The binder covers a surface of a DinB superfamily protein from Flavobacteriaceae where helices and loops meet, exposing aromatic and aliphatic side chains alongside histidines and charged groups. It is a 66-residue minibinder that meets this surface with two helices and a short C-terminal tail. All structures and binding effects here are computed, not measured.

Target sequence: MFHKDPTITFKRRSEKWYYDLQSYSTEKLYHKPLTNQWCLAELYDHIIRVAKTYQLPNFQKCIEGDIKKGKGKNSIAYLIFDLNIVPSRSIKMESFPAKIVSDFTPEVLEREALENKFKEFITETLSKETLIKHSDKALKHHHPFFGMINAAEWFSLIEIHMRHHERQKKRLELITNKKTL

Starting binder: DDDDFESKEDLEDLMDREIDNFFKKLLKEYDKYEKEYKKNGSSSGGSEYAKVLEQLAALAAFWTEQ

Structure prediction before any mutation:
């Protein structure tokens, strides 16, 4: 599991998420547990938005970018990237200034649009495989929290972020399975 | 390099605390530098403000939930 190909890891998780998405009833997909909480459709769009607006652009800067030799990644980054430990706690989006989270805030898309968007997201993300495979691990781009991380590490944040949300995804799936009672 | 479940939970708790502390620090800095930026309307405080915005975006991109 450690130092595994991040493309294989992403493919496995994203294809499972895509299969799940196709299987949800309309009720399950759009049910909001509370008015201020995401439904499954919003969670899926959130994953796409973060990857497209933050993780993939920074991955690309690492591929194209400058060699910053500075200090490597910090000890928290080591736990996440090398030891594969993903923290379970979340910070509520409401706690951030609105302008910080606006790009990451999901929309409620119609089912066909969401399924197409998620499939395109998978295809586009997997298209980076050759870039990762041939990337020089000495090429790094600064992450404001983790420090200097390489292209494979920037790419792996997409799947790590999905894992961070796995508990939320399961809660949302189970809520509508409880019929009456 | 396997962790036992108690050691893994301790490491998860450590990460959660470090992230929380970092976030609280950033919110204080955000409040400070946003006020300086608005008051001055110039780039004199802008680099510190931009840094804080980047750091908040990094946390938001990874650790948020709603």
């Amino acid at each position: 599991m450690f130092h595994k190909d991040p493309t294989i890891t992403f493919k496995r998780r994203s294809e499972k998420w895509y299969y799940d998405l196709q299987s949800y009833s309309t009720e399950k997909l759009y049910h909001k547990p509370l008015t201020n909480q995401w439904c499954l459709a919003e969670l899926y769009d959130h994953i796409i938005r973060v990857a497209k607006t933050y993780q993939l652009p920074n991955f690309q800067k690492c591929i194209e970018g400058d060699i910053k030799k500075g200090k490597g990644k910090n000890s928290i980054a080591y736990l996440i990237f090398d030891l594969n430990i993903v923290p379970s706690r979340s910070i509520k989006m409401e706690s951030f200034p609105a302008k910080i989270v606006s790009d990451f805030t999901p929309e409620v898309l119609e089912r066909e649009a969401l399924e197409n968007k998620f499939k395109e997201f998978i295809t586009e993300t997997l298209s980076k495989e050759t870039l990762i495979k041939h990337s020089d691990k000495a090429l790094k781009h600064h992450h404001p929290f983790f420090g200097m991380i390489n292209a494979a590490e920037w790419f792996s944040l997409i799947e790590i972020h999905m894992r961070h949300h796995e508990r939320q995804k399961k809660r949302l799936e189970l809520i509508t399975n409880k019929k009456t009672l | 390099d396997d962790d036992d479940f108690e050691s893994k939970e301790d490491l998860e708790d450590l990460m959660d605390r470090e992230i929380d502390n970092f976030f609280k620090k950033l919110l204080k800095e955000y409040d400070k530098y946003e006020k300086e930026y608005k008051k001055n309307g110039s780039s004199s405080g802008g680099s510190e403000y931009a840094k804080v915005l980047e750091q908040l975006a990094a946390l938001a991109a990874f650790w948020t939930e709603q």

What does T64S, in the binder's tail, do to complex formation? Complex formation is predicted to be favoured. Serine lacks a methyl group of threonine but still rests against the target's M93 and F96. Nearby, the binder's A61 gains a backbone hydrogen bond to target H161, and its F62 and E65 reach target H164 and H165, while its W63 leaves target I80. A smaller side chain may let the tail settle more comfortably. T64S is carried forward in the best design so far.

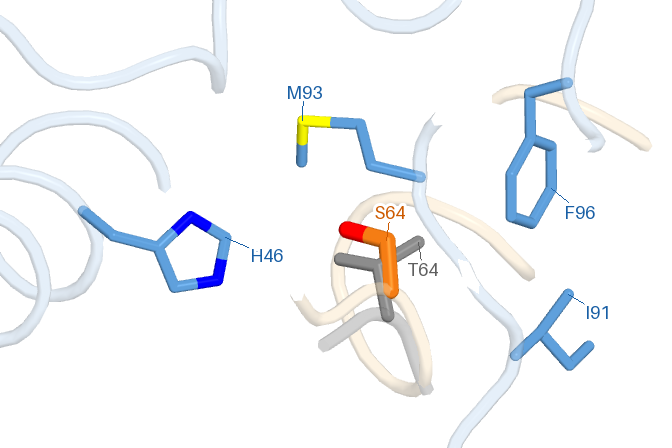
T64S beside the target's H46, I91, M93 and F96, with the old side chain in gray, the new one in orange and target residues in blue. Dashes in these pictures mark polar contacts in a single prediction; the discussion ignores those that don't recur across predictions.

How would you describe the impact of F62V on binding? Negligible, the prediction suggests. Near the end of the binder's second helix, phenylalanine lies against the target's P87, L157, I160 and H164. Valine loses P87 and only grazes the others, and the binder's Y49 loses its hydrogen bond to target K99. The contacts do not explain why this costs so little. The change is not kept.

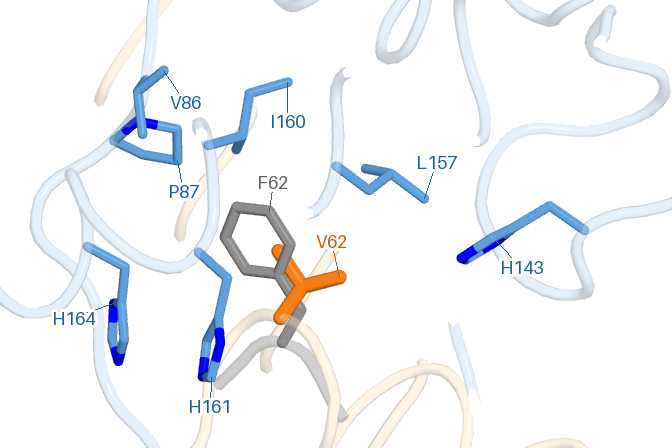
F62V among the target's P87, L157, I160, H161 and H164.

Is Q66G good or bad news for binding? Neither, according to the prediction. The binder's last residue touches and hydrogen-bonds to the target's N36 and W38, whereas glycine keeps only a backbone hydrogen bond to target Q168. Chain ends are often mobile, which may limit what such contacts are worth. Q66 stays.

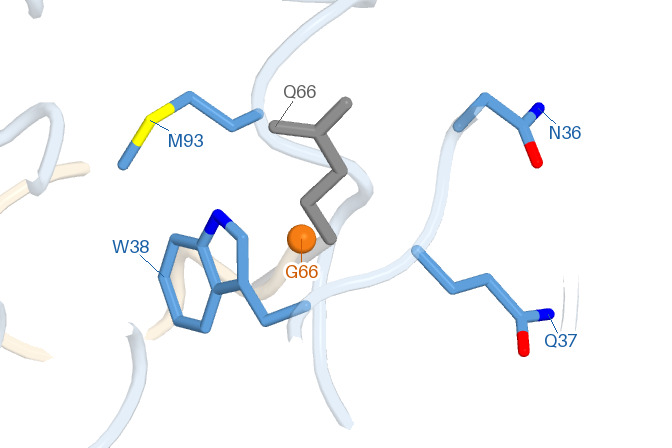
Q66G near the target's N36, Q37, W38 and M93.

Is the mutant with D1Y and M15I a gain or a loss? It is predicted to be a wash. The binder's first residue makes no lasting target contact in either form. In the first helix, isoleucine meets the same target residues as methionine: I76, L79, I80, I85 and P87. This oily patch seems to accept either hydrophobic shape. Neither change is kept.

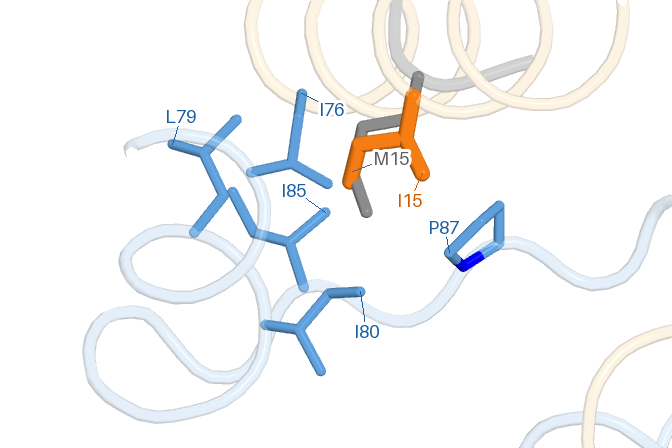
M15I against the target's I76, L79, I80, I85 and P87.

How tightly does the mutant with A57L and A61K hold the target? Its modelled grip loosens. Both changes are in the second helix. A57 skims the target's Y54, I100 and F104, and leucine skims only I100. Lysine keeps A61's contacts with target Y54 and F104 and adds V50, while the binder's F62 loses target I160 and H164. A long, charged side chain may sit poorly among these largely nonpolar groups, though either change could be responsible. Both are dropped.

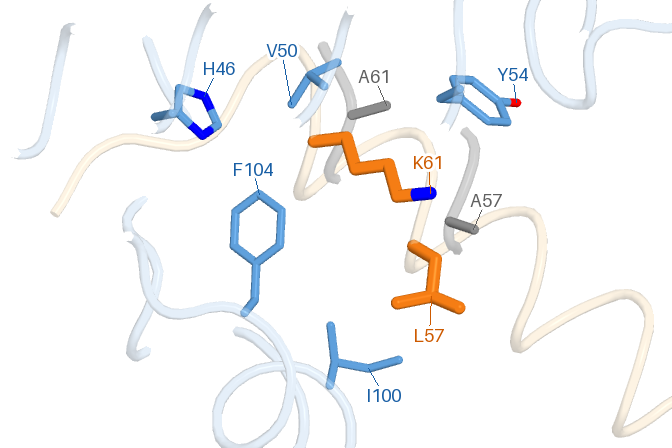
A57L and A61K near the target's H46, V50, Y54, I100 and F104.

Will the E65D mutant bind better or worse? About equally, by the computation. In the tail, glutamate forms a salt bridge with the target's R171 and hydrogen bonds with its S90 and Q168. The shorter aspartate keeps S90, gives up Q168 and R171, and pairs with target K92 instead. Backbone hydrogen bonds to target I91 and M93 persist, and one ion pair may simply replace another. E65 stays.

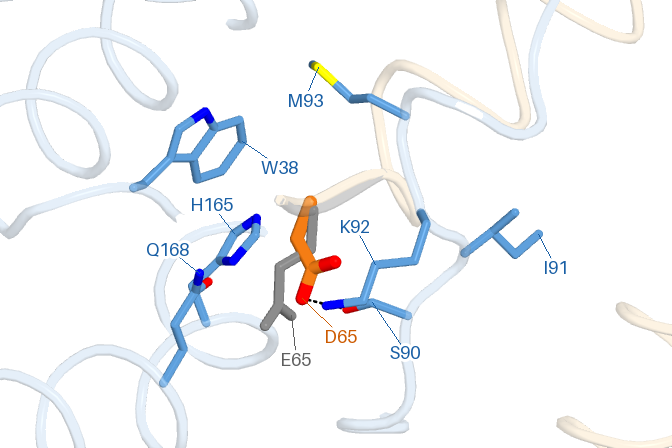
E65D among the target's W38, S90, I91, K92, M93, H165 and Q168.

What do E54W and Q55K together do to complex formation? It is predicted to be disfavoured. In the second helix, the binder's E54 only brushes the target's P144, while tryptophan lies against both P144 and H142. Lysine at binder position 55 touches P144 as glutamine did. The added contact brings no benefit, perhaps because the large ring is awkward beside this loop, but the changes also make the binder more positive, and the causes cannot be separated. Neither is kept.

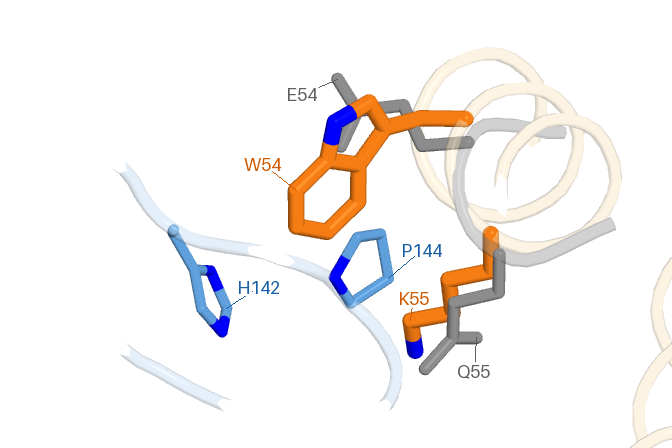
E54W and Q55K beside the target's H142 and P144.

What is the impact of L53I? Most likely negligible, going by the model. Leucine and isoleucine at this second-helix position both rest on the target's I100. They are equal in size and similarly hydrophobic, so the contact appears indifferent to where the side chain branches. L53 stays.

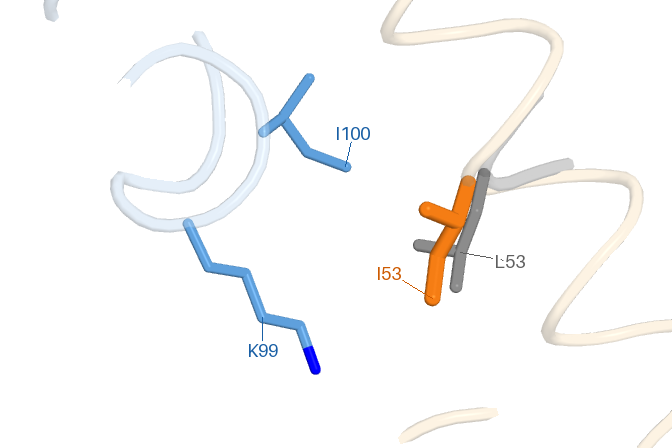
L53I next to the target's K99 and I100.

What sort of news is the pairing of E18L and A58I? Bad news for predicted binding. In the first helix, leucine touches the target's I76 just as glutamate did. In the second, isoleucine keeps A58's contact with target P144 and adds target Y54. Meanwhile, the binder's F62 loses target I160 and H164, and its W63 loses target I91. Extra bulk at 58 may shift the end of the helix, though E18L could also contribute. Both are discarded.

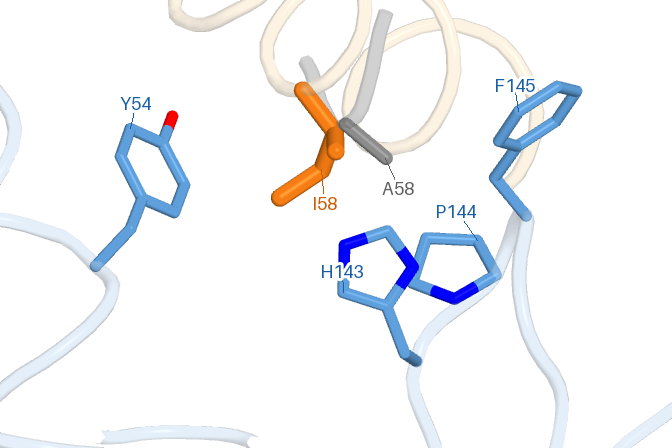
A58I near the target's Y54, H143, P144 and F145.

Does A61Y come out as a gain or a loss? A loss, in the prediction. The binder's alanine fits against the target's Y54 and F104, whereas tyrosine keeps Y54, reaches V50 and leaves F104. The binder's W63 also trades target I91 and F145 for I80 and H164. As this change is made alone, it more directly suggests that the site has little room for a large side chain. A61 stays.

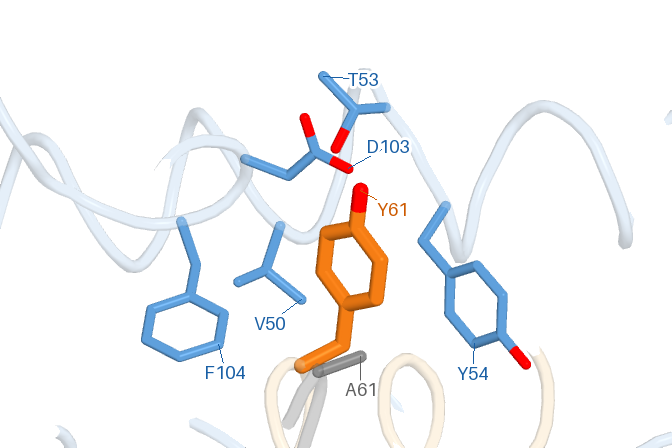
A61Y among the target's V50, T53, Y54, D103 and F104.

What happens to the binder's hold with E54F? It is expected to weaken. Glutamate makes only glancing contact with the target's P144, and phenylalanine does little more, grazing P144 and target Y54. The ring seems to find no pocket to repay its bulk, which would also fit the result with tryptophan here. The change is dropped.

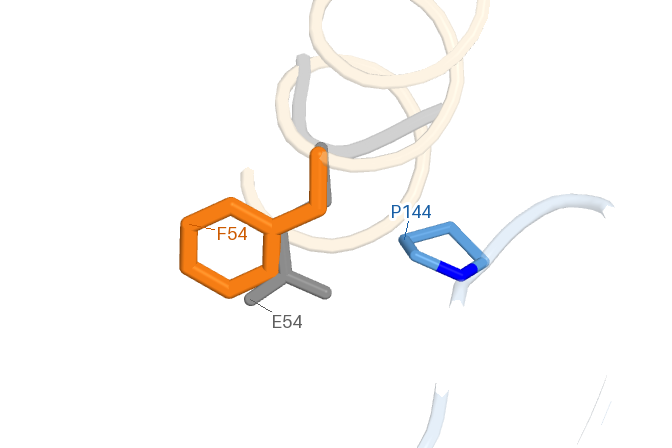
E54F beside the target's P144.

Will L53I with L56F bind better or worse? Worse, by the computation. Binder residue 53 still meets the target's I100, and phenylalanine at 56 meets the same target F96, P97 and I100 as leucine. Since L53I alone makes little difference, L56F is the likelier cause. Its rigid ring may fit less well than leucine, although its list of partners does not show why. Neither is kept.

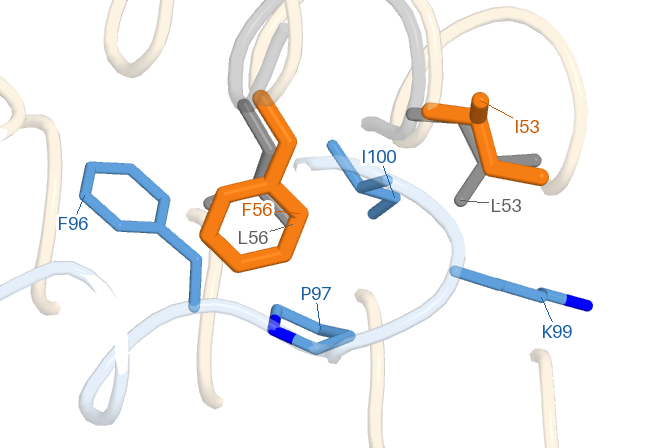
L53I and L56F against the target's F96, P97, K99 and I100.

How do D16E and I19Y affect complex formation? They are predicted to leave it about the same. Both sit in the first helix. D16 touches the target's R89, while the longer glutamate adds a salt bridge to it, a hydrogen bond to its backbone and contact with target P87. Tyrosine keeps I19's contact with target F145, adds I91 and also bonds to the R89 backbone. The new polar bonds may merely replace bonds to water. Neither change is carried forward.

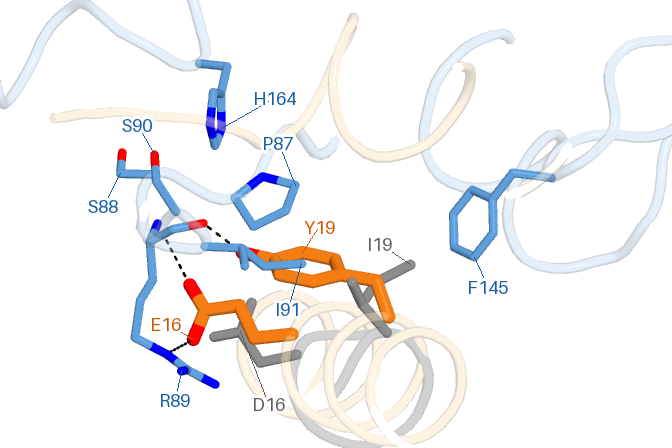
D16E and I19Y near the target's P87, S88, R89, I91 and F145.

How would you describe the impact of D1L with A61V? Negative, the model suggests. Binder residue 1 again has no steady partner on the target. Valine at 61 keeps target Y54 and F104 and adds V50, while the binder's F62 loses target I160 and H164. A61V is the more plausible cause: as with lysine and tyrosine, anything larger than alanine may crowd this site. Both changes are dropped.

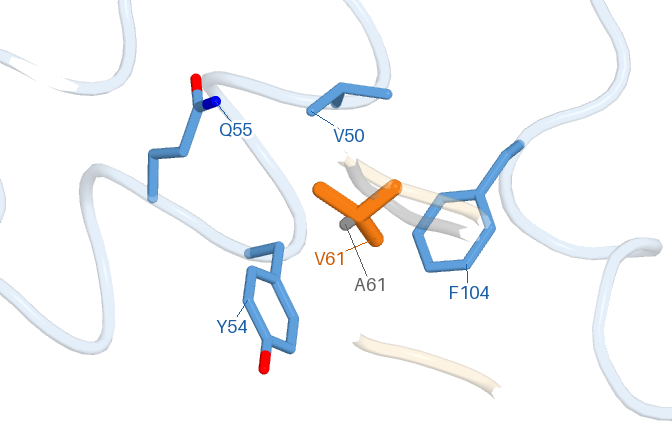
A61V among the target's V50, Y54, Q55 and F104.

Are Y49Q and Q55W together good or bad news? Very bad news, with predicted binding falling sharply. In the second helix, Y49 hydrogen-bonds to the target's K99, while glutamine makes no steady contact. Tryptophan at binder position 55 touches target P144, as glutamine did. The lost tyrosine or the added bulk could be responsible, but the K99 bond also disappears in the F62V mutant at little cost, so that bond alone is an unlikely explanation. Neither change is kept.

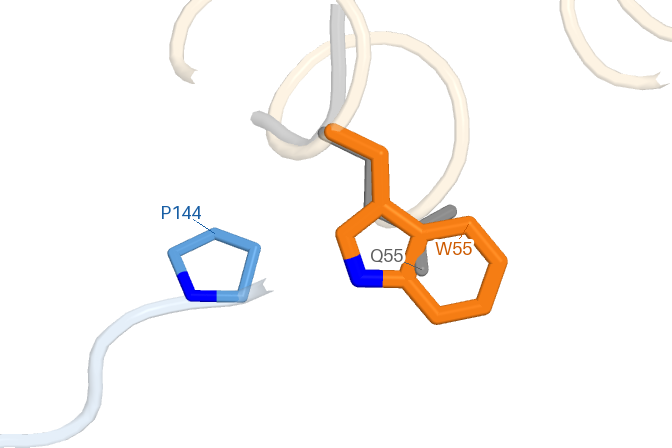
Q55W beside the target's P144.

Is E65Y a gain or a loss? Neither, as modelled. Tyrosine gives up glutamate's salt bridge to the target's R171 and hydrogen bonds to its S90 and Q168, lying instead along target S90, I91 and K92. As with aspartate, the backbone bonds to target I91 and M93 survive, so the main chain may matter more here than the charge. E65 stays.

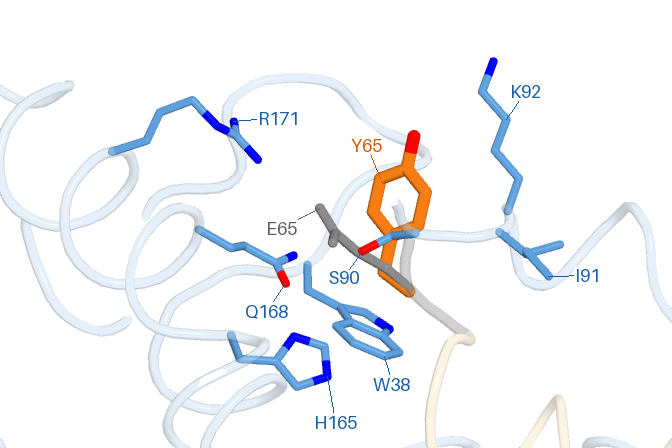
E65Y among the target's S90, I91, K92, H165, Q168 and R171.

How firmly does the mutant with E54A and S64A hold on? More firmly, the prediction says. Alanine at binder position 54 sits against the target's P144, which glutamate only brushed, and alanine at 64 keeps serine's contacts with target M93 and F96. The binder's F62 gains target F146 and a backbone hydrogen bond to H164. Small nonpolar side chains may allow a closer approach, and alanine favours the helix at 54, but neither change can be credited alone. Both are carried forward.

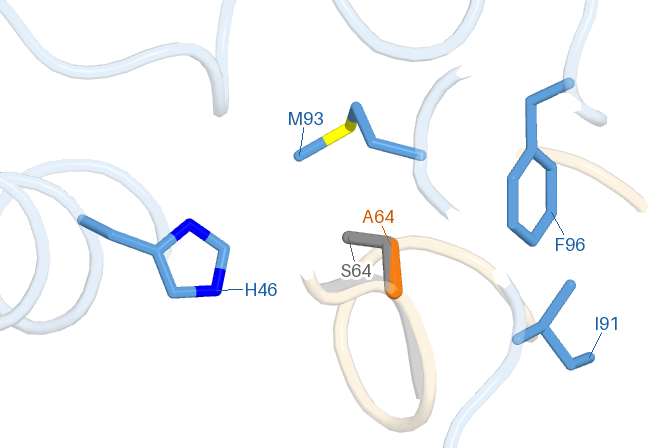
S64A beside the target's H46, I91, M93 and F96.

This last mutant is the best design overall. It differs from the start by E54A and T64A, and is predicted to bind far better, with a confidently modelled interface.

Final binder: DDDDFESKEDLEDLMDREIDNFFKKLLKEYDKYEKEYKKNGSSSGGSEYAKVLAQLAALAAFWAEQ

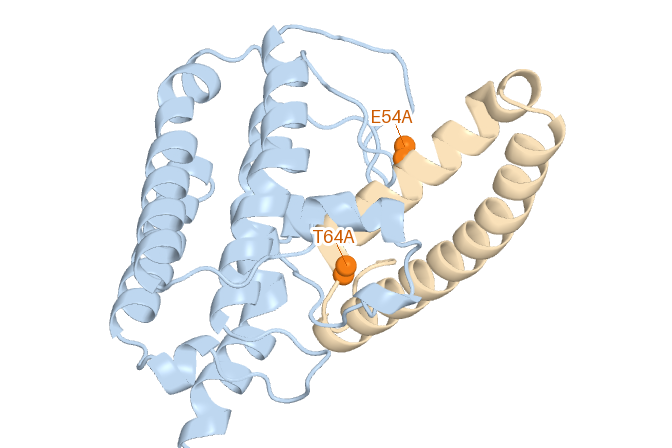
The final complex, with the target in pale blue, the binder in pale orange and the side chains that differ from the start as orange spheres.

What does this target want from a binder? The predictions favour a hydrophobic face with small residues where the chains come close. On the first helix, binder L11 and M15 cover the target patch around L79, I19 and F22 meet target F145, and F23 meets target I91 and F96. On the second, L53, L56, L59 and A60 cover the target's F96, P97, I100 and F104, while F62 and W63 lie near its P87, F146 and H164. Binder residues 63 and 65 make backbone bonds to the target loop at I91 and M93. Several of these binder positions are never varied, so their roles rest on modelled contacts alone.

Alanine is favoured at binder positions 54, 61 and 64, and leucine at 56. With less certainty, the predictions support keeping Y49, Q55, A57 and A58. Positions 15 and 53 accept isoleucine, and 62, 65 and 66 tolerate the substitutions tried. The things to avoid are aromatic rings at 54 and 56, anything larger than alanine at 61, and probably added bulk at 55 and 58. On this surface, extra contacts do not reliably improve predicted binding, and the gains come with smaller side chains.